# Designing a nanobody against a stress-response A/B barrel protein

The target was a stress-response A/B barrel domain-containing protein, a small fold of helices packed against a β-sheet. The nanobody's site combined a helical stretch with neighbouring strand residues. All structures and binding outcomes described here were computed, not measured.

Target sequence: MSTQTKEWILHSVIFTLKHEQGSAEEAQFLADGERILTSIPTVTNFQVYKQVSAKNNYRHGFAMEFANQADYDAYNEHPLHVQFVNERWALEVEAFLEIDYAK

Starting nanobody (VHH): DVQLVESGGGLVQPGGSLRLSCVASGFAFILYIMGWVRQAPGKGLEWVSDIDHDGDADYADSVKGRFAISRDNAKNTLYLQMNRLKPEDTAVYYCARHSKLALEPTLSSIDIAGQGTQVTVSS

Co-folded model of the target and the binder:
């Protein structure tokens, strides 16, 4: 049997876009993010969320899982991730907060 | 390829100003804390300043009120505006990226630095 990993990571980020709420540009960003980031081999259980707590001003969430730190590092350095961040995230995201969990 | 390329150094009189630039490529620039360190002749590296993705900046006491760090995340560029320069500011200035694993930016958390740009403050 394969070794059970104990270094599992849930990577989450809450964010707000520069695009108007409900716009076609907002929907396109969320769809593109899901499409691009799920194409990266180490990403599992990718989720797109609406942030609904009244206690902060972020509007959206992405979440994904990595089996271990090496898989997370590979995601972070992956050319598609670097490209998405530099060409889309950096231009279209107004504010974000990364929250990563481990058990 | 990860690259950091500094420019904007030069010779300036005391009291003068310079603006350093650092163009980053090959990594997701907005996700990293970026900073400046310097090395004066015959001395070790000295931390100057760092800035996180949302613009929160910290400065060494020796440069507070005179230097201003900034970043343009859309252009993958880091800046250092240096005002009221003193002879003691003479050094090679390096653009630095801090590891994402570091809790606090320190000299030891730098995982990549550029080749540096010379700043000389002399009358």
């Amino acid at each position: 049997m394969s070794t059970q990993t104990k270094e599992w990571i849930l990577h989450s980020v809450i964010f707000t876009l520069k695009h108007e709420q409900g716009s076609a540009e907002e929907a396109q960003f969320l769809a593109d993010g899901e499409r691009i980031l799920t194409s990266i081999p180490t990403v599992t259980n990718f989720q797109v969320y609406k942030q609904v707590s009244a206690k902060n001003n972020y509007r959206h969430g992405f979440a994904m899982e990595f089996a271990n730190q090496a898989d997370y590092d590979a995601y972070n350095e992956h050319p598609l991730h670097v490209q998405f961040v530099n060409e889309r995230w950096a231009l279209e995201v107004e504010a974000f907060l990364e929250i990563d969990y481990a058990k | 390829d990860v690259q950091l390329v500094e420019s904007g150094g030069g010779l300036v009189q005391p009291g003068g100003s310079l603006r350093l630039s650092c163009v980053a490529s090959g990594f997701a620039f907005i996700l990293y804390i970026m900073g400046w360190v310097r090395q004066a002749p015959g001395k070790g590296l000295e931390w100057v300043s760092d800035i996180d993705h949302d613009g929160d900046a910290d400065y060494a006491d020796s440069v507070k009120g005179r230097f201003a760090i900034s970043r343009d995340n859309a252009k993958n560029t880091l800046y250092l505006q240096m005002n009221r320069l003193k002879p003691e500011d003479t050094a090679v200035y390096y653009c630095a990226r801090h590891s994402k694993l570091a809790l606090e930016p320190t000299l030891s958390s730098i995982d990549i630095a550029g080749q540096g740009t010379q700043v000389t403050v002399s009358s």

Numbering is sequential along each chain and follows no antibody scheme. In the starting model, the binder's CDR1 loop made most of the contacts. Its A28, I30 and L31 covered a hydrophobic patch formed by target V85, W89, A90 and F96, while the backbone of its F27 and F29 hydrogen-bonded to target N86. Binder H53 in CDR2 rested against target F96, and binder Y32 and K100 hydrogen-bonded to target N76. Each variant was built from the best design so far and compared with it.

## CDR1 and the hydrophobic patch

G26S+L31Y+Y32F was predicted to impair binding severely. Originally, binder G26 had grazed target V82, L31 had sat against target V85 and F96, and Y32 had bonded to target N76. The variant could not be placed reliably on the target. It added a hydroxyl at a nonpolar contact, removed one from a polar contact and replaced a flexible glycine, and any of these could have been responsible.

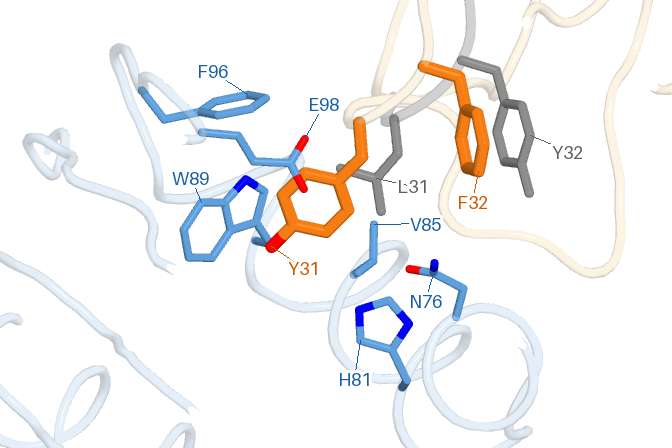
Binder L31Y and Y32F near target N76, V85, W89 and F96, with old side chains in gray, new ones in orange and target residues in blue. Throughout, dashed lines are the polar contacts of just the one model drawn; the discussion ignores those that don't recur across predictions.

L31R alone was expected to reduce affinity sharply. Leucine's packing against target V85 and F96 gave way to an uncertain binding arrangement. A likely reason is that burying arginine's charged group among nonpolar side chains means stripping away its water with little compensation.

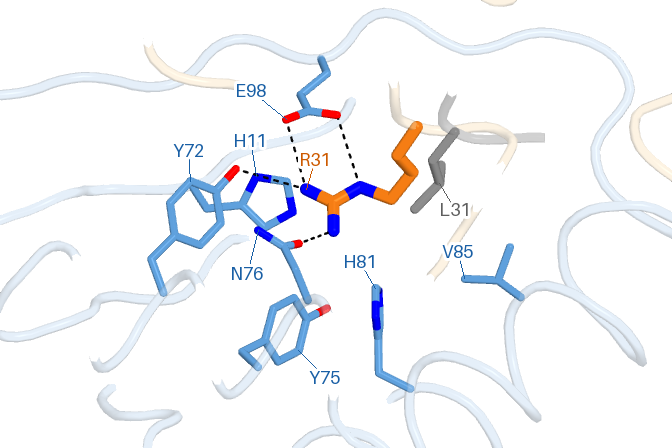
Binder L31R with target residues including Y72, N76, H81, V85 and E98.

## CDR3 and CDR2 around the patch

D111S, near the end of CDR3, was predicted to diminish binding greatly. The aspartate had made no consistent contact with the target, yet the serine variant had no dependable pose. The contacts did not explain this, although an indirect role in shaping the loop is possible.

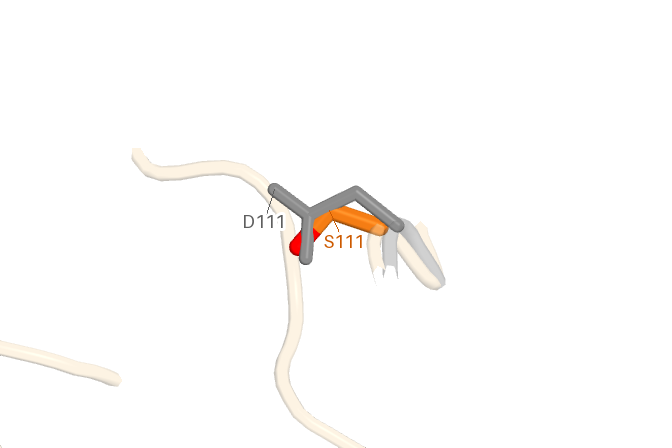
Binder D111S, overlaid on the earlier design's pose, with no target residue near enough to draw.

A28H+H53V+K100L, spanning all three loops, was expected to hurt badly. Binder A28 had touched target V85, H53 had leaned on target F96, and K100 had bonded to target N76. No trustworthy complex emerged afterwards. A leucine side chain cannot hydrogen-bond as lysine does, but extra bulk at position 28 or the missing ring at 53 might have mattered just as much.

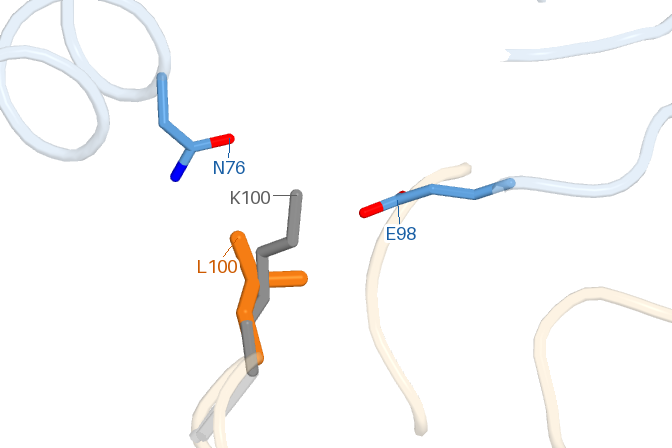
Binder K100L, overlaid on the earlier design's pose, beside target N76 and E98.

K100P was predicted to impair binding heavily, and it left the binder's placement unresolved. Proline lacks the amine that lysine could offer target N76, and it also restricts the backbone. The cost could therefore have come from lost polar chemistry, a distorted CDR3 or both.

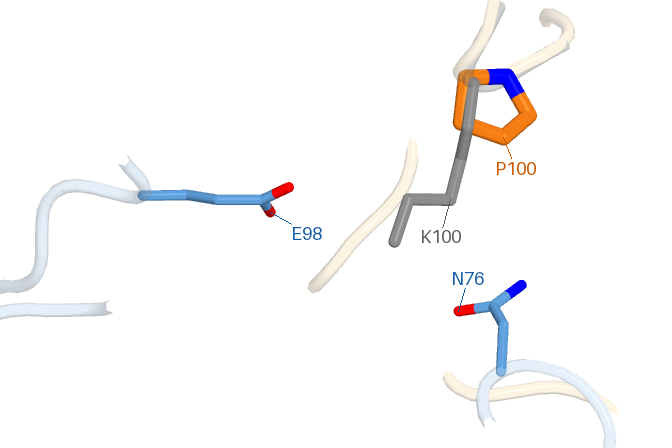
Binder K100P, superimposed on the earlier design's pose, with target N76 and E98.

H53Y in CDR2 was expected to reduce affinity substantially. Histidine had packed against target F96, whereas the tyrosine variant found no convincing fit. Tyrosine often pairs well with phenylalanine, so this suggested that the size or polarity of histidine mattered beyond simply having a ring.

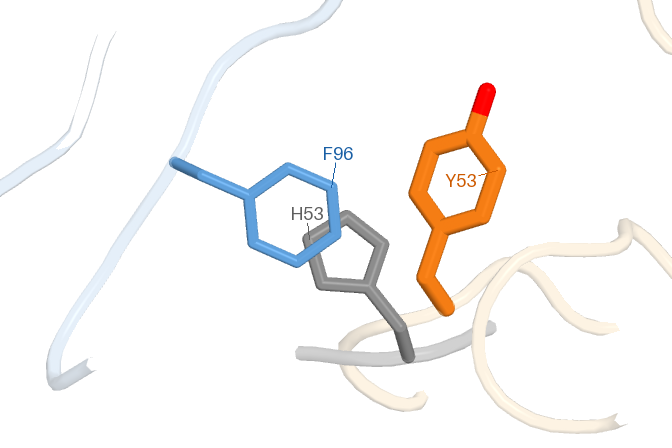
Binder H53Y next to target F96.

## The patch and its polar border

L31F was predicted to improve binding, and it became the best design so far. Phenylalanine kept leucine's contacts with target V85 and F96 and also reached target W89, plausibly because a larger, wholly nonpolar side chain suited this aromatic surface.

The surrounding contacts shifted too. Binder V2 now touched target E77, the backbone of binder A28 bonded to that of target N76, and binder Y32 packed against the same asparagine. In exchange, the backbone bonds to target N86 disappeared, as did the contact between binder I30 and target A90.

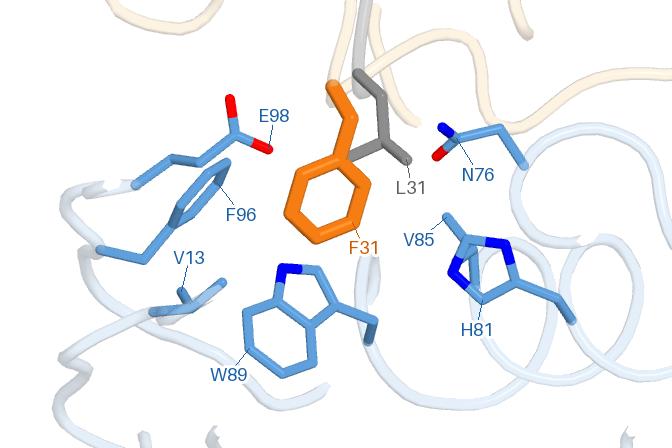
Binder L31F among target residues including V13, V85, W89 and F96.

K100N, made on that background, was expected to hurt. In the L31F model, lysine had lain along target Y72 and N76, hydrogen-bonded to Y72 and formed a salt bridge with target E98. Asparagine retained only the Y72 packing, probably because it was too short to span these partners and had no charge to pair with the glutamate. Binder Y32 gained a hydrogen bond to target N76, but that did not make up the difference.

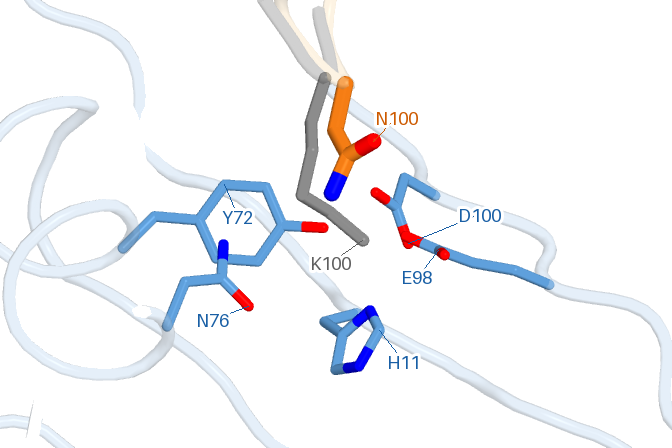
Binder K100N with target H11, Y72, N76, E98 and D100.

F31L+L101Y+P105A was predicted to boost binding, and all three substitutions were carried forward. In CDR3, L101 had packed against target I9, Q69 and Y72. Tyrosine kept the Y72 contact and added a hydrogen bond to target D73, a natural match for a ring tipped with a hydroxyl. Binder position 105 had no persistent target contact as either proline or alanine.

With leucine back at position 31, CDR1 regained its backbone bonds to target N86 and the I30 contact with target A90. Binder residues 30 and 31 both lost touch with target W89, and the contacts of binder V2 with target E77 and binder A28 with target N76 went away. The new bond to D73 was an attractive explanation for the gain, but this variant alone could not assign the credit.

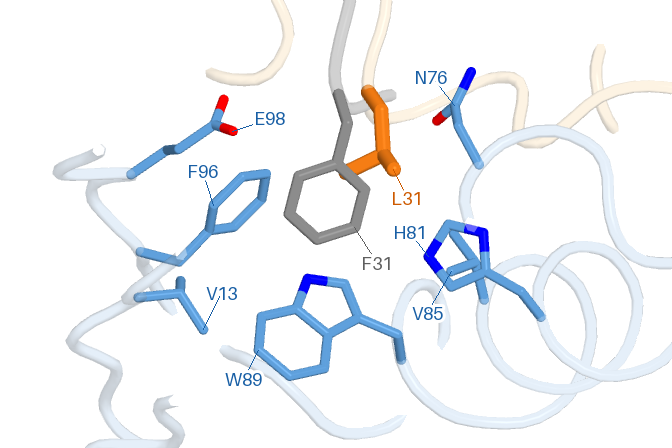
Binder F31L with target residues including V13, V85, W89 and F96.

## CDR1 and CDR2 along target N86 and F96

F29S was expected to reduce affinity steeply. Binder F29 had bonded to target N86 through its backbone, which serine could in principle also do, yet the variant had no well-defined pose. The phenyl ring may have supported the loop shape that presented this backbone to the target.

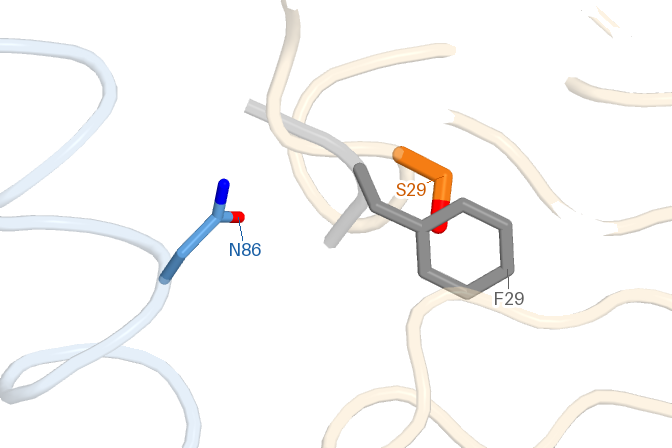
Binder F29S beside target N86.

F27H+I30L+L31W was predicted to diminish binding markedly. Binder H27 preserved the backbone bond to target N86, and L30 added target V85 and W89 to the A90 and F96 contacts of isoleucine. Binder W31 reached beyond target V85 and F96 to H11, V13, W89 and E98. Even binder Y101 gained packing against target Q69 and a bond to target N76.

However, the hydrogen bonds from binder F29 to target N86 and from binder Y32 to target N76 were lost. One reading is that the bulkier loop covered more surface at the expense of its polar geometry, though no single substitution could be blamed. More extensive contact did not mean better predicted binding.

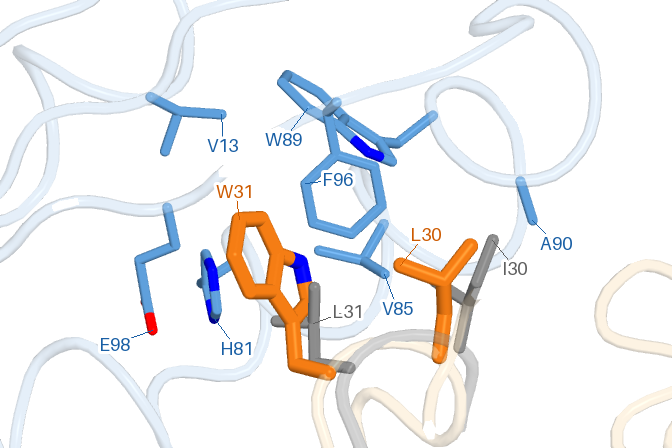
Binder L31W and I30L against target residues including V13, V85, W89, A90 and F96.

H53L was expected to hurt a great deal. Histidine had rested on target F96, and with leucine the complex could no longer be modelled with confidence. Since neither an aromatic nor an aliphatic replacement had worked alone, histidine's compact, polar ring probably contributed something that hydrophobicity could not supply.

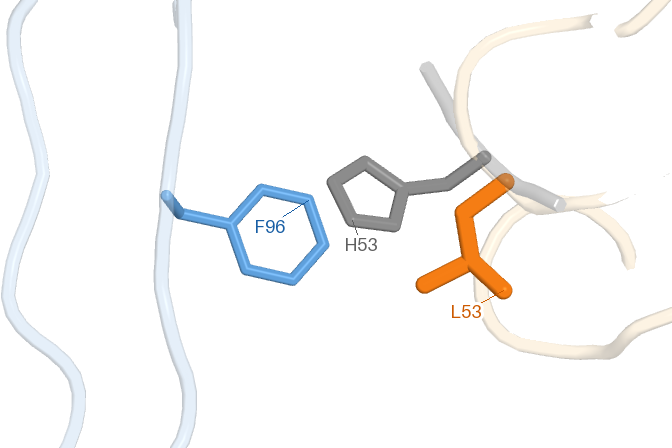
Binder H53L alongside target F96.

G26V was predicted to leave binding essentially unchanged. Valine only brushed target V82, as glycine had, suggesting that this edge of CDR1 had room for a side chain but little to offer it. Glycine was retained.

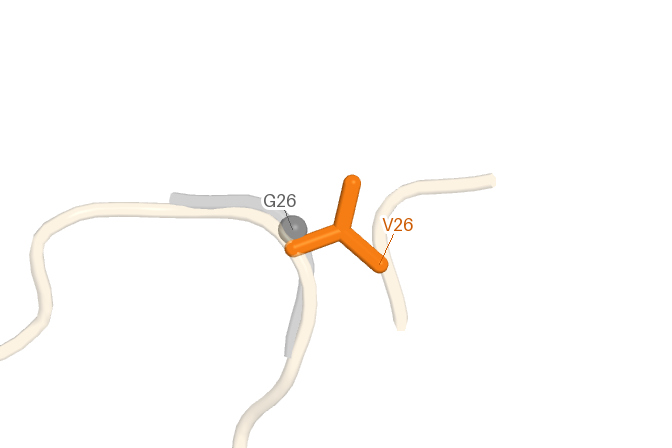
Binder G26V, with no target residue close enough to be shown.

A28S+F29M+I30V was predicted to impair binding strongly. Binder A28 had contacted target V85, F29 had bonded to target N86, and I30 had covered target A90 and F96. The variant yielded no reliable arrangement. Each change looks modest, but together they added polarity, removed a ring and shortened a packing side chain, and their individual effects could not be separated.

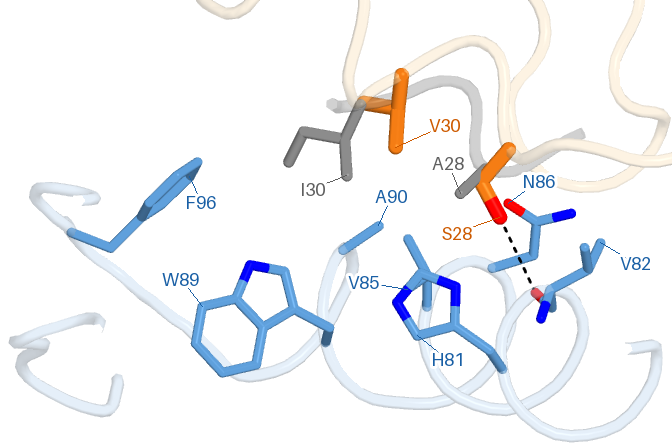
Binder A28S and I30V near target residues including V85, N86, W89, A90 and F96.

## The polar contacts of CDR3 and CDR1

K100R was expected to enhance affinity, and it was carried forward. Lysine had hydrogen-bonded to target Y72, packed against N76 and paired with E98. Arginine preserved the N76 packing and the E98 salt bridge, while its hydrogen bond went to N76 instead. Its broad guanidinium group, with the same positive charge, may have bridged the target's amide and carboxylate more comfortably.

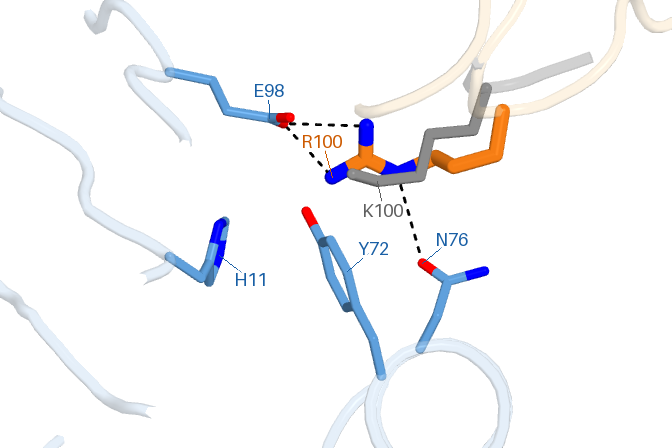
Binder K100R with target H11, Y72, N76 and E98.

F27T+F29L+R100N was predicted to diminish binding drastically. Beforehand, the two binder phenylalanines had made backbone bonds to target N86, and arginine had engaged target N76 and E98. Afterwards the binding mode was uncertain. The result agreed with the earlier single substitutions at positions 29 and 100, without revealing how much each change cost here.

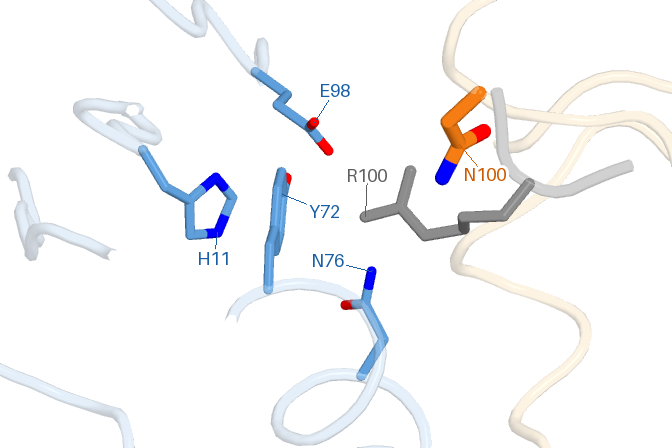
Binder R100N near target H11, Y72, N76 and E98.

Y101L was expected to reduce affinity. Tyrosine's packing against target Y72 and hydrogen bond to target D73 were replaced by a glancing contact with target Q69. Neighbouring binder R100 also stopped packing against target N76. This reversion isolated position 101, supporting the idea that tyrosine had contributed to the gain from F31L+L101Y+P105A.

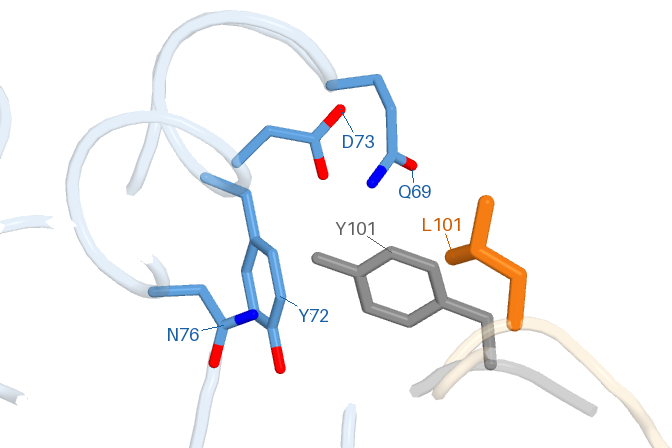
Binder Y101L facing target Q69, Y72, D73 and N76.

D52E+R100K+Y101L was predicted to impair binding. Binder position 52 made no stable target contact with either acidic residue. Lysine at 100 kept the hydrogen bond to target N76 but lost the packing there and the salt bridge to target E98, while leucine at 101 again merely skimmed target Q69. Undoing two favorable CDR3 substitutions was a plausible cause, leaving the effect of D52E unknown.

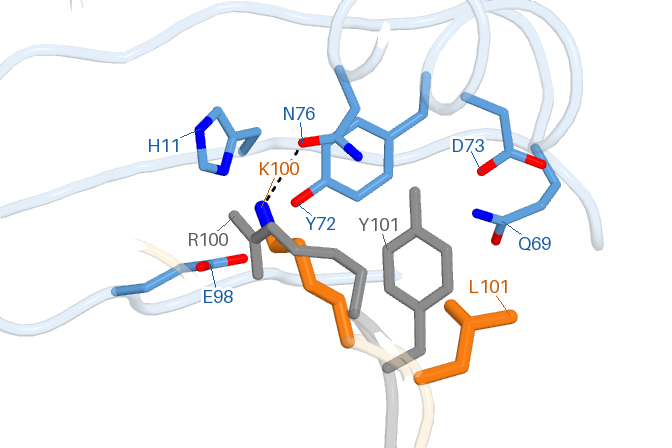
Binder R100K and Y101L with target H11, Q69, Y72, D73, N76 and E98.

F27Y was expected to make little difference to affinity, and it was not adopted. The backbone bond to target N86 persisted, consistent with a main-chain contact that gained nothing from an extra hydroxyl on the ring.

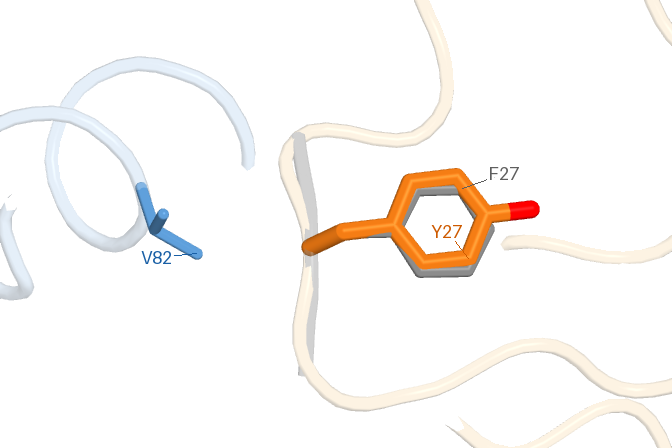
Binder F27Y beside target V82.

## The interface as a whole

The best design overall carried K100R+L101Y+P105A relative to the starting nanobody. It was predicted to bind far better than the start, and its interface was modelled with confidence.

Final sequence: DVQLVESGGGLVQPGGSLRLSCVASGFAFILYIMGWVRQAPGKGLEWVSDIDHDGDADYADSVKGRFAISRDNAKNTLYLQMNRLKPEDTAVYYCARHSRYALEATLSSIDIAGQGTQVTVSS

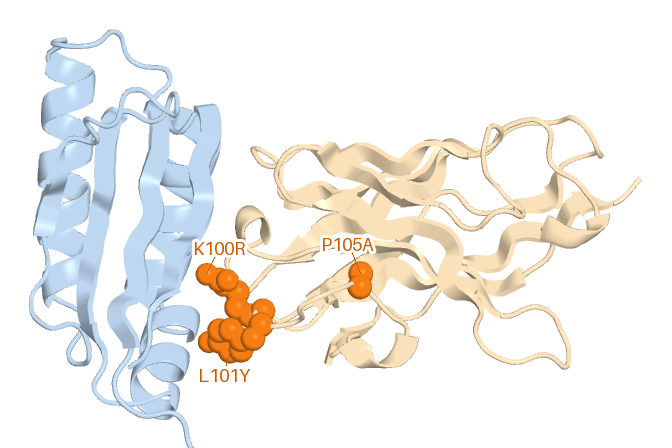
The whole final complex, with the target in pale blue, the binder in pale orange and side chains that differ from the start as orange spheres.

On the hydrophobic side of the site, the predictions favored nonpolar CDR1 side chains, with binder A28 on target V85, I30 on target A90 and F96, and L31 on target V85 and F96. Phenylalanine also suited position 31 in the starting background. They favored keeping binder H53 against target F96, Y32 bonded to target N76, and the backbone at positions 27 and 29 directed at target N86, with phenylalanine at 29.

On the polar side, they favored a long, positively charged residue at binder position 100, preferably arginine, to reach target N76 and E98. Next to it they favored tyrosine at 101, which could both pack against target Y72 and bond to target D73. P105A was never tested alone, so its contribution remained unknown.

The predictions argued against arginine at binder position 31, serine at 29, tyrosine or leucine at 53, asparagine or proline at 100, and serine in place of D111, despite that residue's lack of steady target contact. Every variant that changed several CDR1 residues at once was also expected to hurt badly, whereas G26V and F27Y at the loop's edge were each tolerated without benefit.